Biochemist: The target is a DNA-binding MarR family transcriptional regulator from Actinomycetes, and the binder is a nanobody, numbered sequentially.

Target: MSTGPRPASAAFLLMALGRRVREEVEGALKDEGIAMRHLSALGHLAPHPGLSYSELARRAGVTPQSMQSTLAALEARGAVARDTDPGRGRTAELHVTTEGARLRRVGTDIITGIDERLRARLDDATYGTLTEALSTLFREDP

Starting design: QVQLVESGGGLVQAGGSLRLSCAASGSSGEIIQEGWYRQAPGKQRELVAAIFMWGIITYADSVKGRFTLSRDNAKNTVYLQMNSLKPEDTAVYYCNVIARWGYWGQGTQVTVSS

Co-folded model of the target and the binder:
Amino acid sequence: MSTGPRPASAAFLLMALGRRVREEVEGALKDEGIAMRHLSALGHLAPHPGLSYSELARRAGVTPQSMQSTLAALEARGAVARDTDPGRGRTAELHVTTEGARLRRVGTDIITGIDERLRARLDDATYGTLTEALSTLFREDP
Amino acid sequence: QVQLVESGGGLVQAGGSLRLSCAASGSSGEIIQEGWYRQAPGKQRELVAAIFMWGIITYADSVKGRFTLSRDNAKNTVYLQMNSLKPEDTAVYYCNVIARWGYWGQGTQVTVSS
């Protein structure tokens, strides 16, 4: 015998909340003139300057052509740069600049801000239970 | 399908260091999170350190300043450098990757003696 309100569909709630969070992230990044793919490229490049487009693409799970386009856009806005001293006949290595590092911080601040808002709306214990439950759902299917 | 193999655990005296390695094989697509969890006897499994999308790194409060998470992208391997080890760090350490699905290694024992 049910004595409480029936819960809404968890699947539909996850779809709706996931869309809302994604839209907030994408909107905030659009204000900086970038998308999630740009932050992904910066994140893979920052610890290992000089990786080829092919290696970066593989790590980011995108095509080499897509990664090349993303990196070109980042270079055009000064977020990545080639080495200041490329040798003759060598391909200049890419690295994340001060502006690229700022964009990475923008991405971190957006995610942290969303998490802080979620924590504030729930409380610390409920927020912890939520993140644990979400992590559990990624475990291998029984 | 992704396979994760941990190594580097063992017995060490308090104040010592260990470096754990997690070598990944297989294909996962875009990775959301990768890092390390641990489970001490009688306790729940807890996050130790993780790298999230865009290179955001988070550490548990109990290990900040002592543990360092890093990645060797060429070897597809994640490392956990554990310094200034304490007896309370004794646990089974599990490598974890979350993409479309979550994957776990088999675990490696770390024992820190007084």

How does it sit?

Structural biologist: Every structure and outcome here is computed rather than measured. In CDR2, W54 lies against the target's helical residues V25, M36, L39, S40, G107 and I111, while I56 meets T108 and I111. Binder I32 and I98 rest on target F138, which shares a backbone hydrogen bond with binder G102. Framework R71 and N73 reach target H48 and R59.

Biochemist: Would I56V/I98L be predicted to bind less well than the starting design?

Structural biologist: Yes, far less well, with no reliable pose. Both edits keep hydrophobic side chains, so size and shape may matter against target T108, I111 or F138.

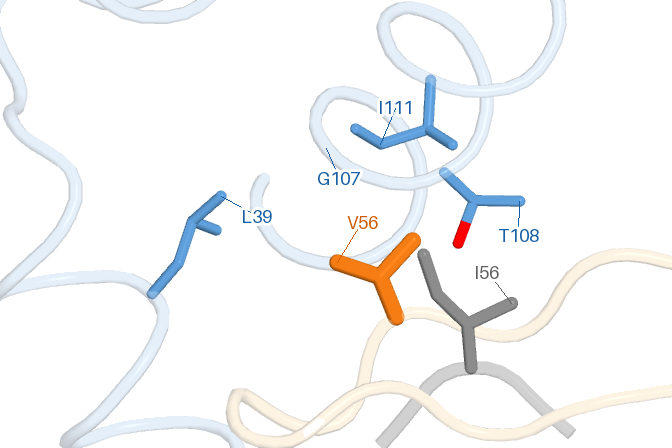
Binder I56V near target L39, G107, T108 and I111, with the old side chain gray, the new orange and target residues blue. In every panel, a dashed line is a polar contact in that particular model; the discussion ignores those that don't recur across predictions.

Biochemist: Does E30I/F52L/Y103W favour or disfavour predicted binding?

Structural biologist: It favours binding and becomes the running best. In CDR1, E30 only grazed target A60, whereas I30 settles against G61. Binder position 52 still has no steady contact, and W103 brushes target E140. No single edit can take the credit.

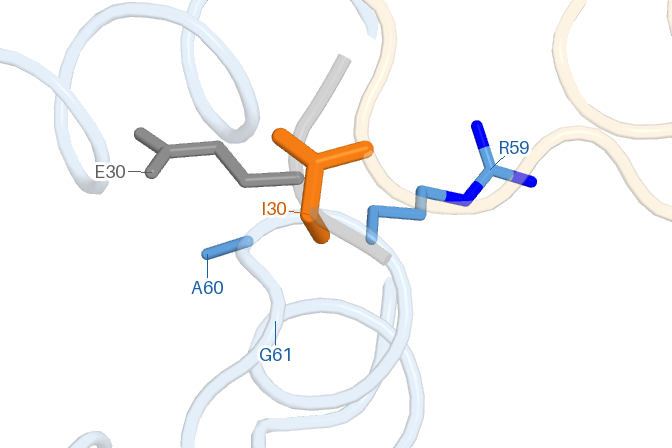
E30I beside target R59, A60 and G61.

Biochemist: What is your best estimate for G55Q/I56D/A99F?

Structural biologist: Much weaker predicted binding, without a dependable pose. Binder G55 made a backbone hydrogen bond to target R104, and A99 skimmed F138. Putting a charge where I56 met T108 and I111 could be costly, but the edits are confounded.

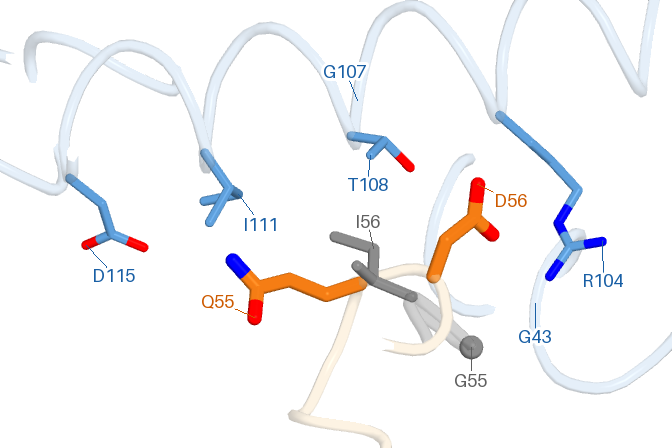
G55Q/I56D laid onto the earlier pose, near target G43, R104, T108 and I111.

Biochemist: Give a verdict on I30E/Q33M/W54F: tighter, looser or the same?

Structural biologist: Far looser, as modelled. F54 keeps target M36, L39 and S40 but loses V25, G107 and I111, although binder I56 picks up G107. The smaller ring probably underfills the site. However, E30 also gives up target G61, while position 33 has no steady contact either way.

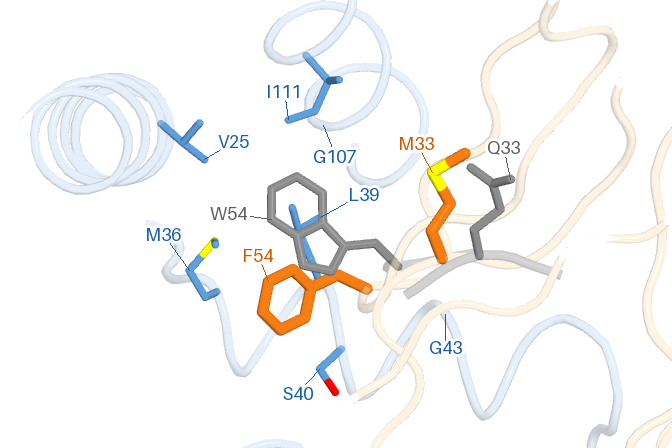
W54F/Q33M with target V25, M36, L39, S40 and I111.

Biochemist: Would A99D bind less well than the running best?

Structural biologist: Yes, far less well by prediction. This CDR3 position loses its light touch on target F138, and binder W101 loses R139, though W103 gains packing on E140. Perhaps the charge unsettles the loop near the target's acidic tail.

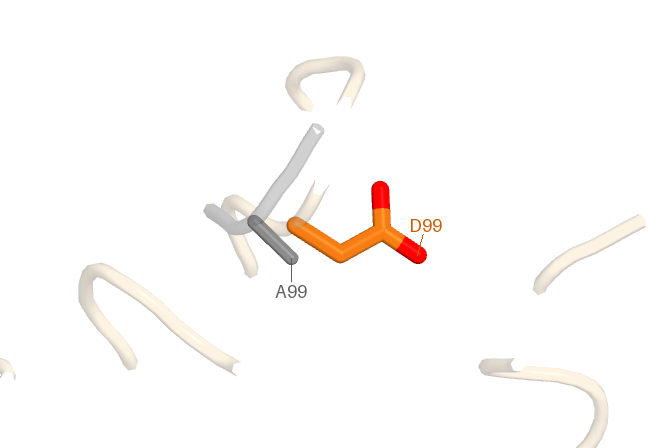
A99D, with no target residue close enough to draw.

Biochemist: Comment on how I56Q/R100H/W101K affects binding.

Structural biologist: It strongly disfavours predicted binding, and no convincing pose emerges. Hydrophobic I56 turns polar, R100, which grazed target F138, is replaced, and the W101 ring that lay on R139 and E140 is gone. Any could contribute.

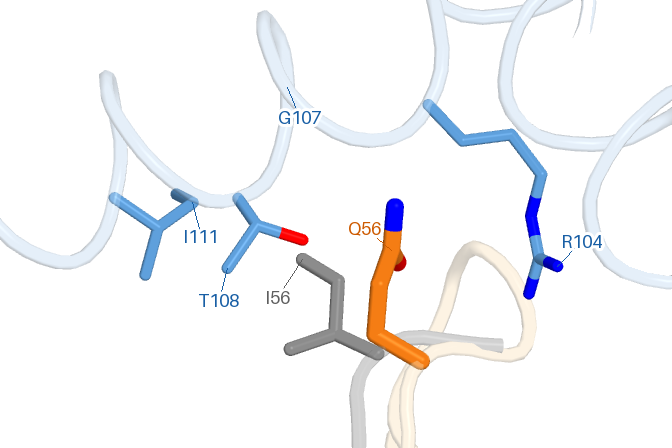
I56Q near target R104, G107, T108 and I111.

Biochemist: Do you estimate that R100N/W101S/G102S strengthens, weakens or preserves binding?

Structural biologist: Weakens it greatly, by this estimate, leaving the placement uncertain. Serine cannot cover target R139 and E140 as tryptophan did, and replacing G102 may strain the backbone that bonds to F138.

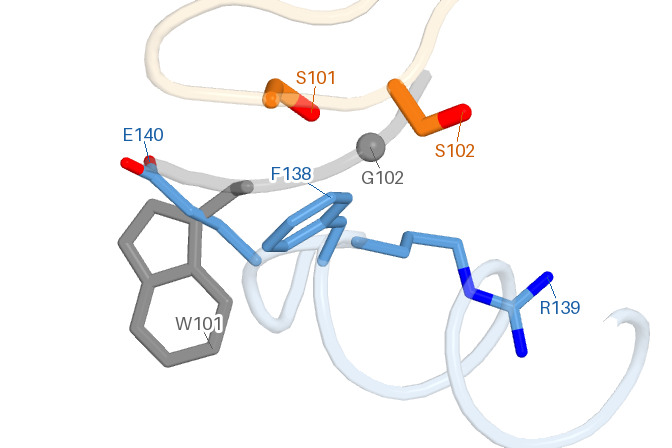
G102S/W101S beside target F138, R139 and E140.

Biochemist: Your verdict on I32T/I56V/I98W?

Structural biologist: Predicted to be far looser, with no trustworthy pose. Both isoleucines on target F138 change, one becoming polar and the other bulky, while position 56 shortens. Their effects cannot be separated.

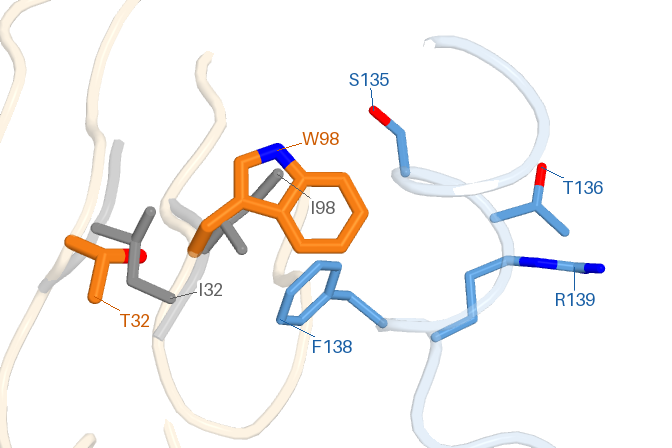
I98W/I32T laid onto the earlier pose, near target S135, T136, F138 and R139.

Biochemist: Would W101V bind less well than the running best?

Structural biologist: Yes, the prediction is plainly worse. Valine keeps target E140 but loses R139. Framework Y37 gains a hydrogen bond to target S135, yet binder R45 comes near the like-charged R139. A broad aromatic face seems better suited to lying along that arginine.

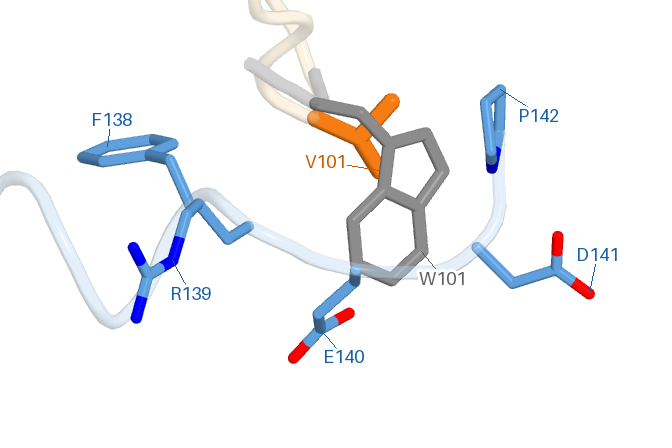
W101V beside target F138, R139, E140 and D141.

Biochemist: Does G55I favour or disfavour binding?

Structural biologist: It heavily disfavours predicted binding, and the pose becomes unreliable. Glycine bonded to target R104 through its backbone. Isoleucine, branched close to the backbone, may crowd that spot or distort CDR2.

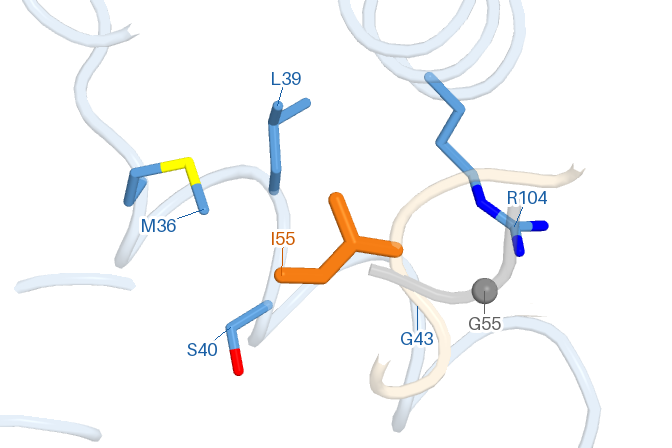
G55I near target L39, S40, G43 and R104.

Biochemist: Your best estimate for I56Q/W101H?

Structural biologist: Binding is expected to weaken greatly, and no firm pose appears. Both edits reduce hydrophobic surface, one against target T108 and I111, the other against R139 and E140, so both patches may suffer.

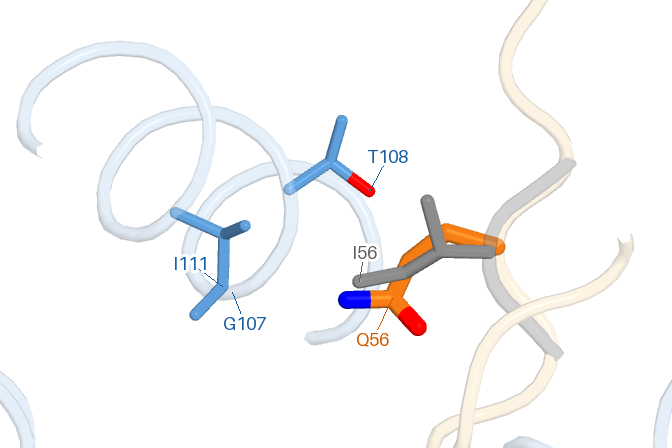
I56Q beside target G107, T108 and I111.

Biochemist: And G55Q alone: tighter, looser or the same?

Structural biologist: Tighter in the prediction, making it the running best. Glutamine keeps the backbone bond to target R104 and adds packing on G43 and H44, although binder I30 loses G61 and N73 loses H48. Flexible, polar and unbranched near the backbone, it apparently fits where isoleucine does not. That points to I56D or A99F as the trouble in the earlier combination.

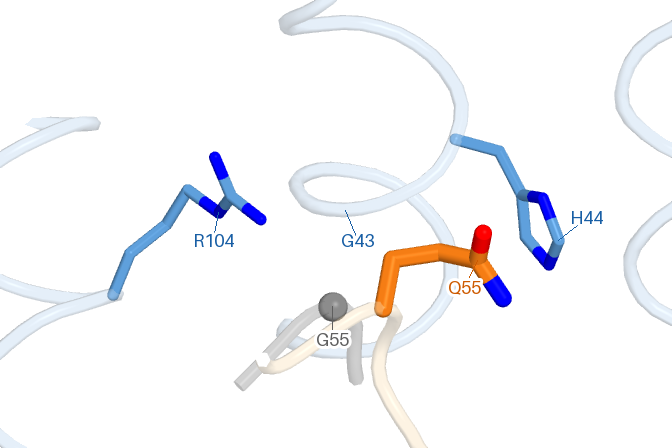
G55Q with target G43, H44 and R104.

Biochemist: Would Q55T/R100L/G102M bind less well than the running best?

Structural biologist: Yes, far less well as computed, with no settled pose. Short, branched threonine may miss target G43 and H44, while the other edits could disturb CDR3 beside F138.

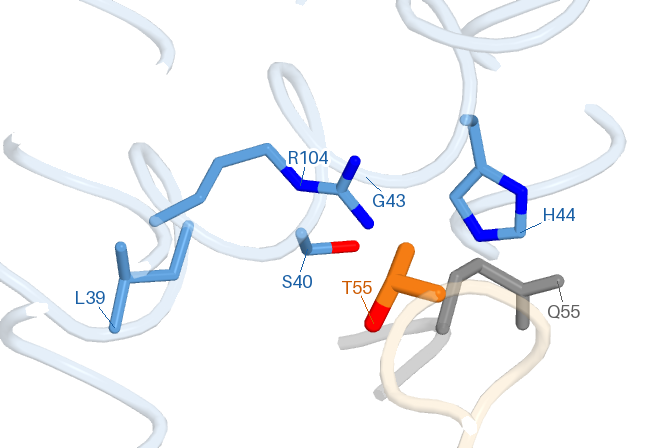
Q55T laid onto the earlier pose, near target S40, G43, H44 and R104.

Biochemist: Comment on I98M.

Structural biologist: It disfavours predicted binding. Methionine contacts target S135 in place of F138, suggesting that compact isoleucine sits better against the aromatic ring.

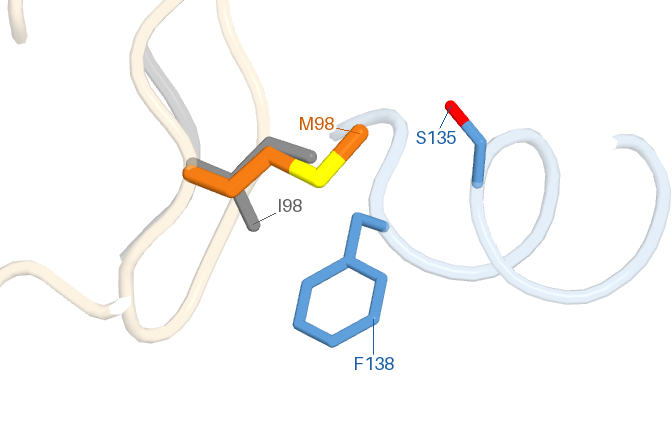
I98M with target S135 and F138.

Biochemist: Does S28I/I31T strengthen, weaken or preserve binding?

Structural biologist: Strengthens it, by this estimate, and it becomes the running best. Neither CDR1 position holds a steady target contact before or after, so direct contacts do not explain the gain. Binder I30 regains target G61, perhaps because the loop shifts.

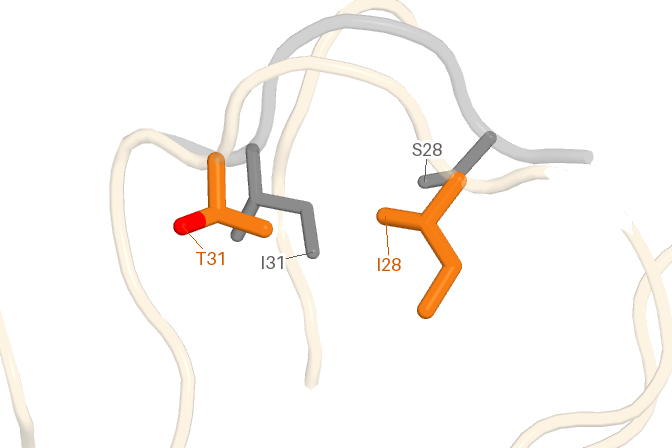
S28I/I31T, with no target residue near enough to draw.

Biochemist: A verdict on I32D?

Structural biologist: Far looser by prediction, with no credible pose. Isoleucine gave target F138 a nonpolar neighbour, whereas aspartate would probably pay heavily to shed water beside that ring.

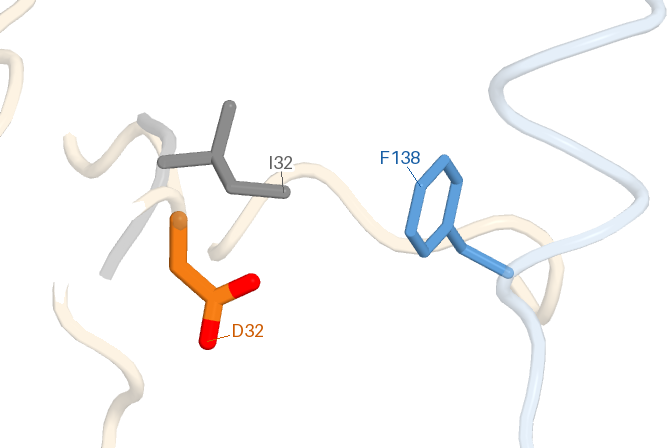
I32D laid onto the earlier pose, beside target F138.

Biochemist: Which design is best overall?

Structural biologist: The one carrying S28I/E30I/I31T/F52L/G55Q/Y103W. It is predicted to bind far better than the starting design, with a confidently modelled interface.

Final design: QVQLVESGGGLVQAGGSLRLSCAASGSIGITIQEGWYRQAPGKQRELVAAILMWQIITYADSVKGRFTLSRDNAKNTVYLQMNSLKPEDTAVYYCNVIARWGWWGQGTQVTVSS

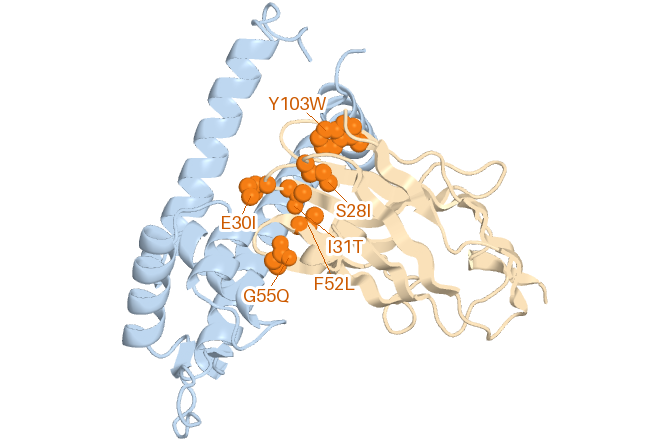
The whole final complex, target pale blue and binder pale orange, with side chains that differ from the start as orange spheres.

Biochemist: So what does this target want from a binder?

Structural biologist: The predictions favour covering two patches. On the helical one, they favour a large aromatic at binder 54, spanning target V25, L29, M36, L39, S40, G107 and I111, and glutamine at 55, reaching G43, H44 and R104. Isoleucine at 56 looks worth keeping against T108, though it is never changed alone.

Near the target's tail, they favour binder I32 and I98 against F138, G102 bonding to its backbone, and W101 across R139 and E140. At the edge, binder I30 meets G61 and N73 meets R59.

They argue against aspartate at binder 32 or 99, isoleucine at 55, methionine at 98, and shrinking W101 or, less certainly, W54.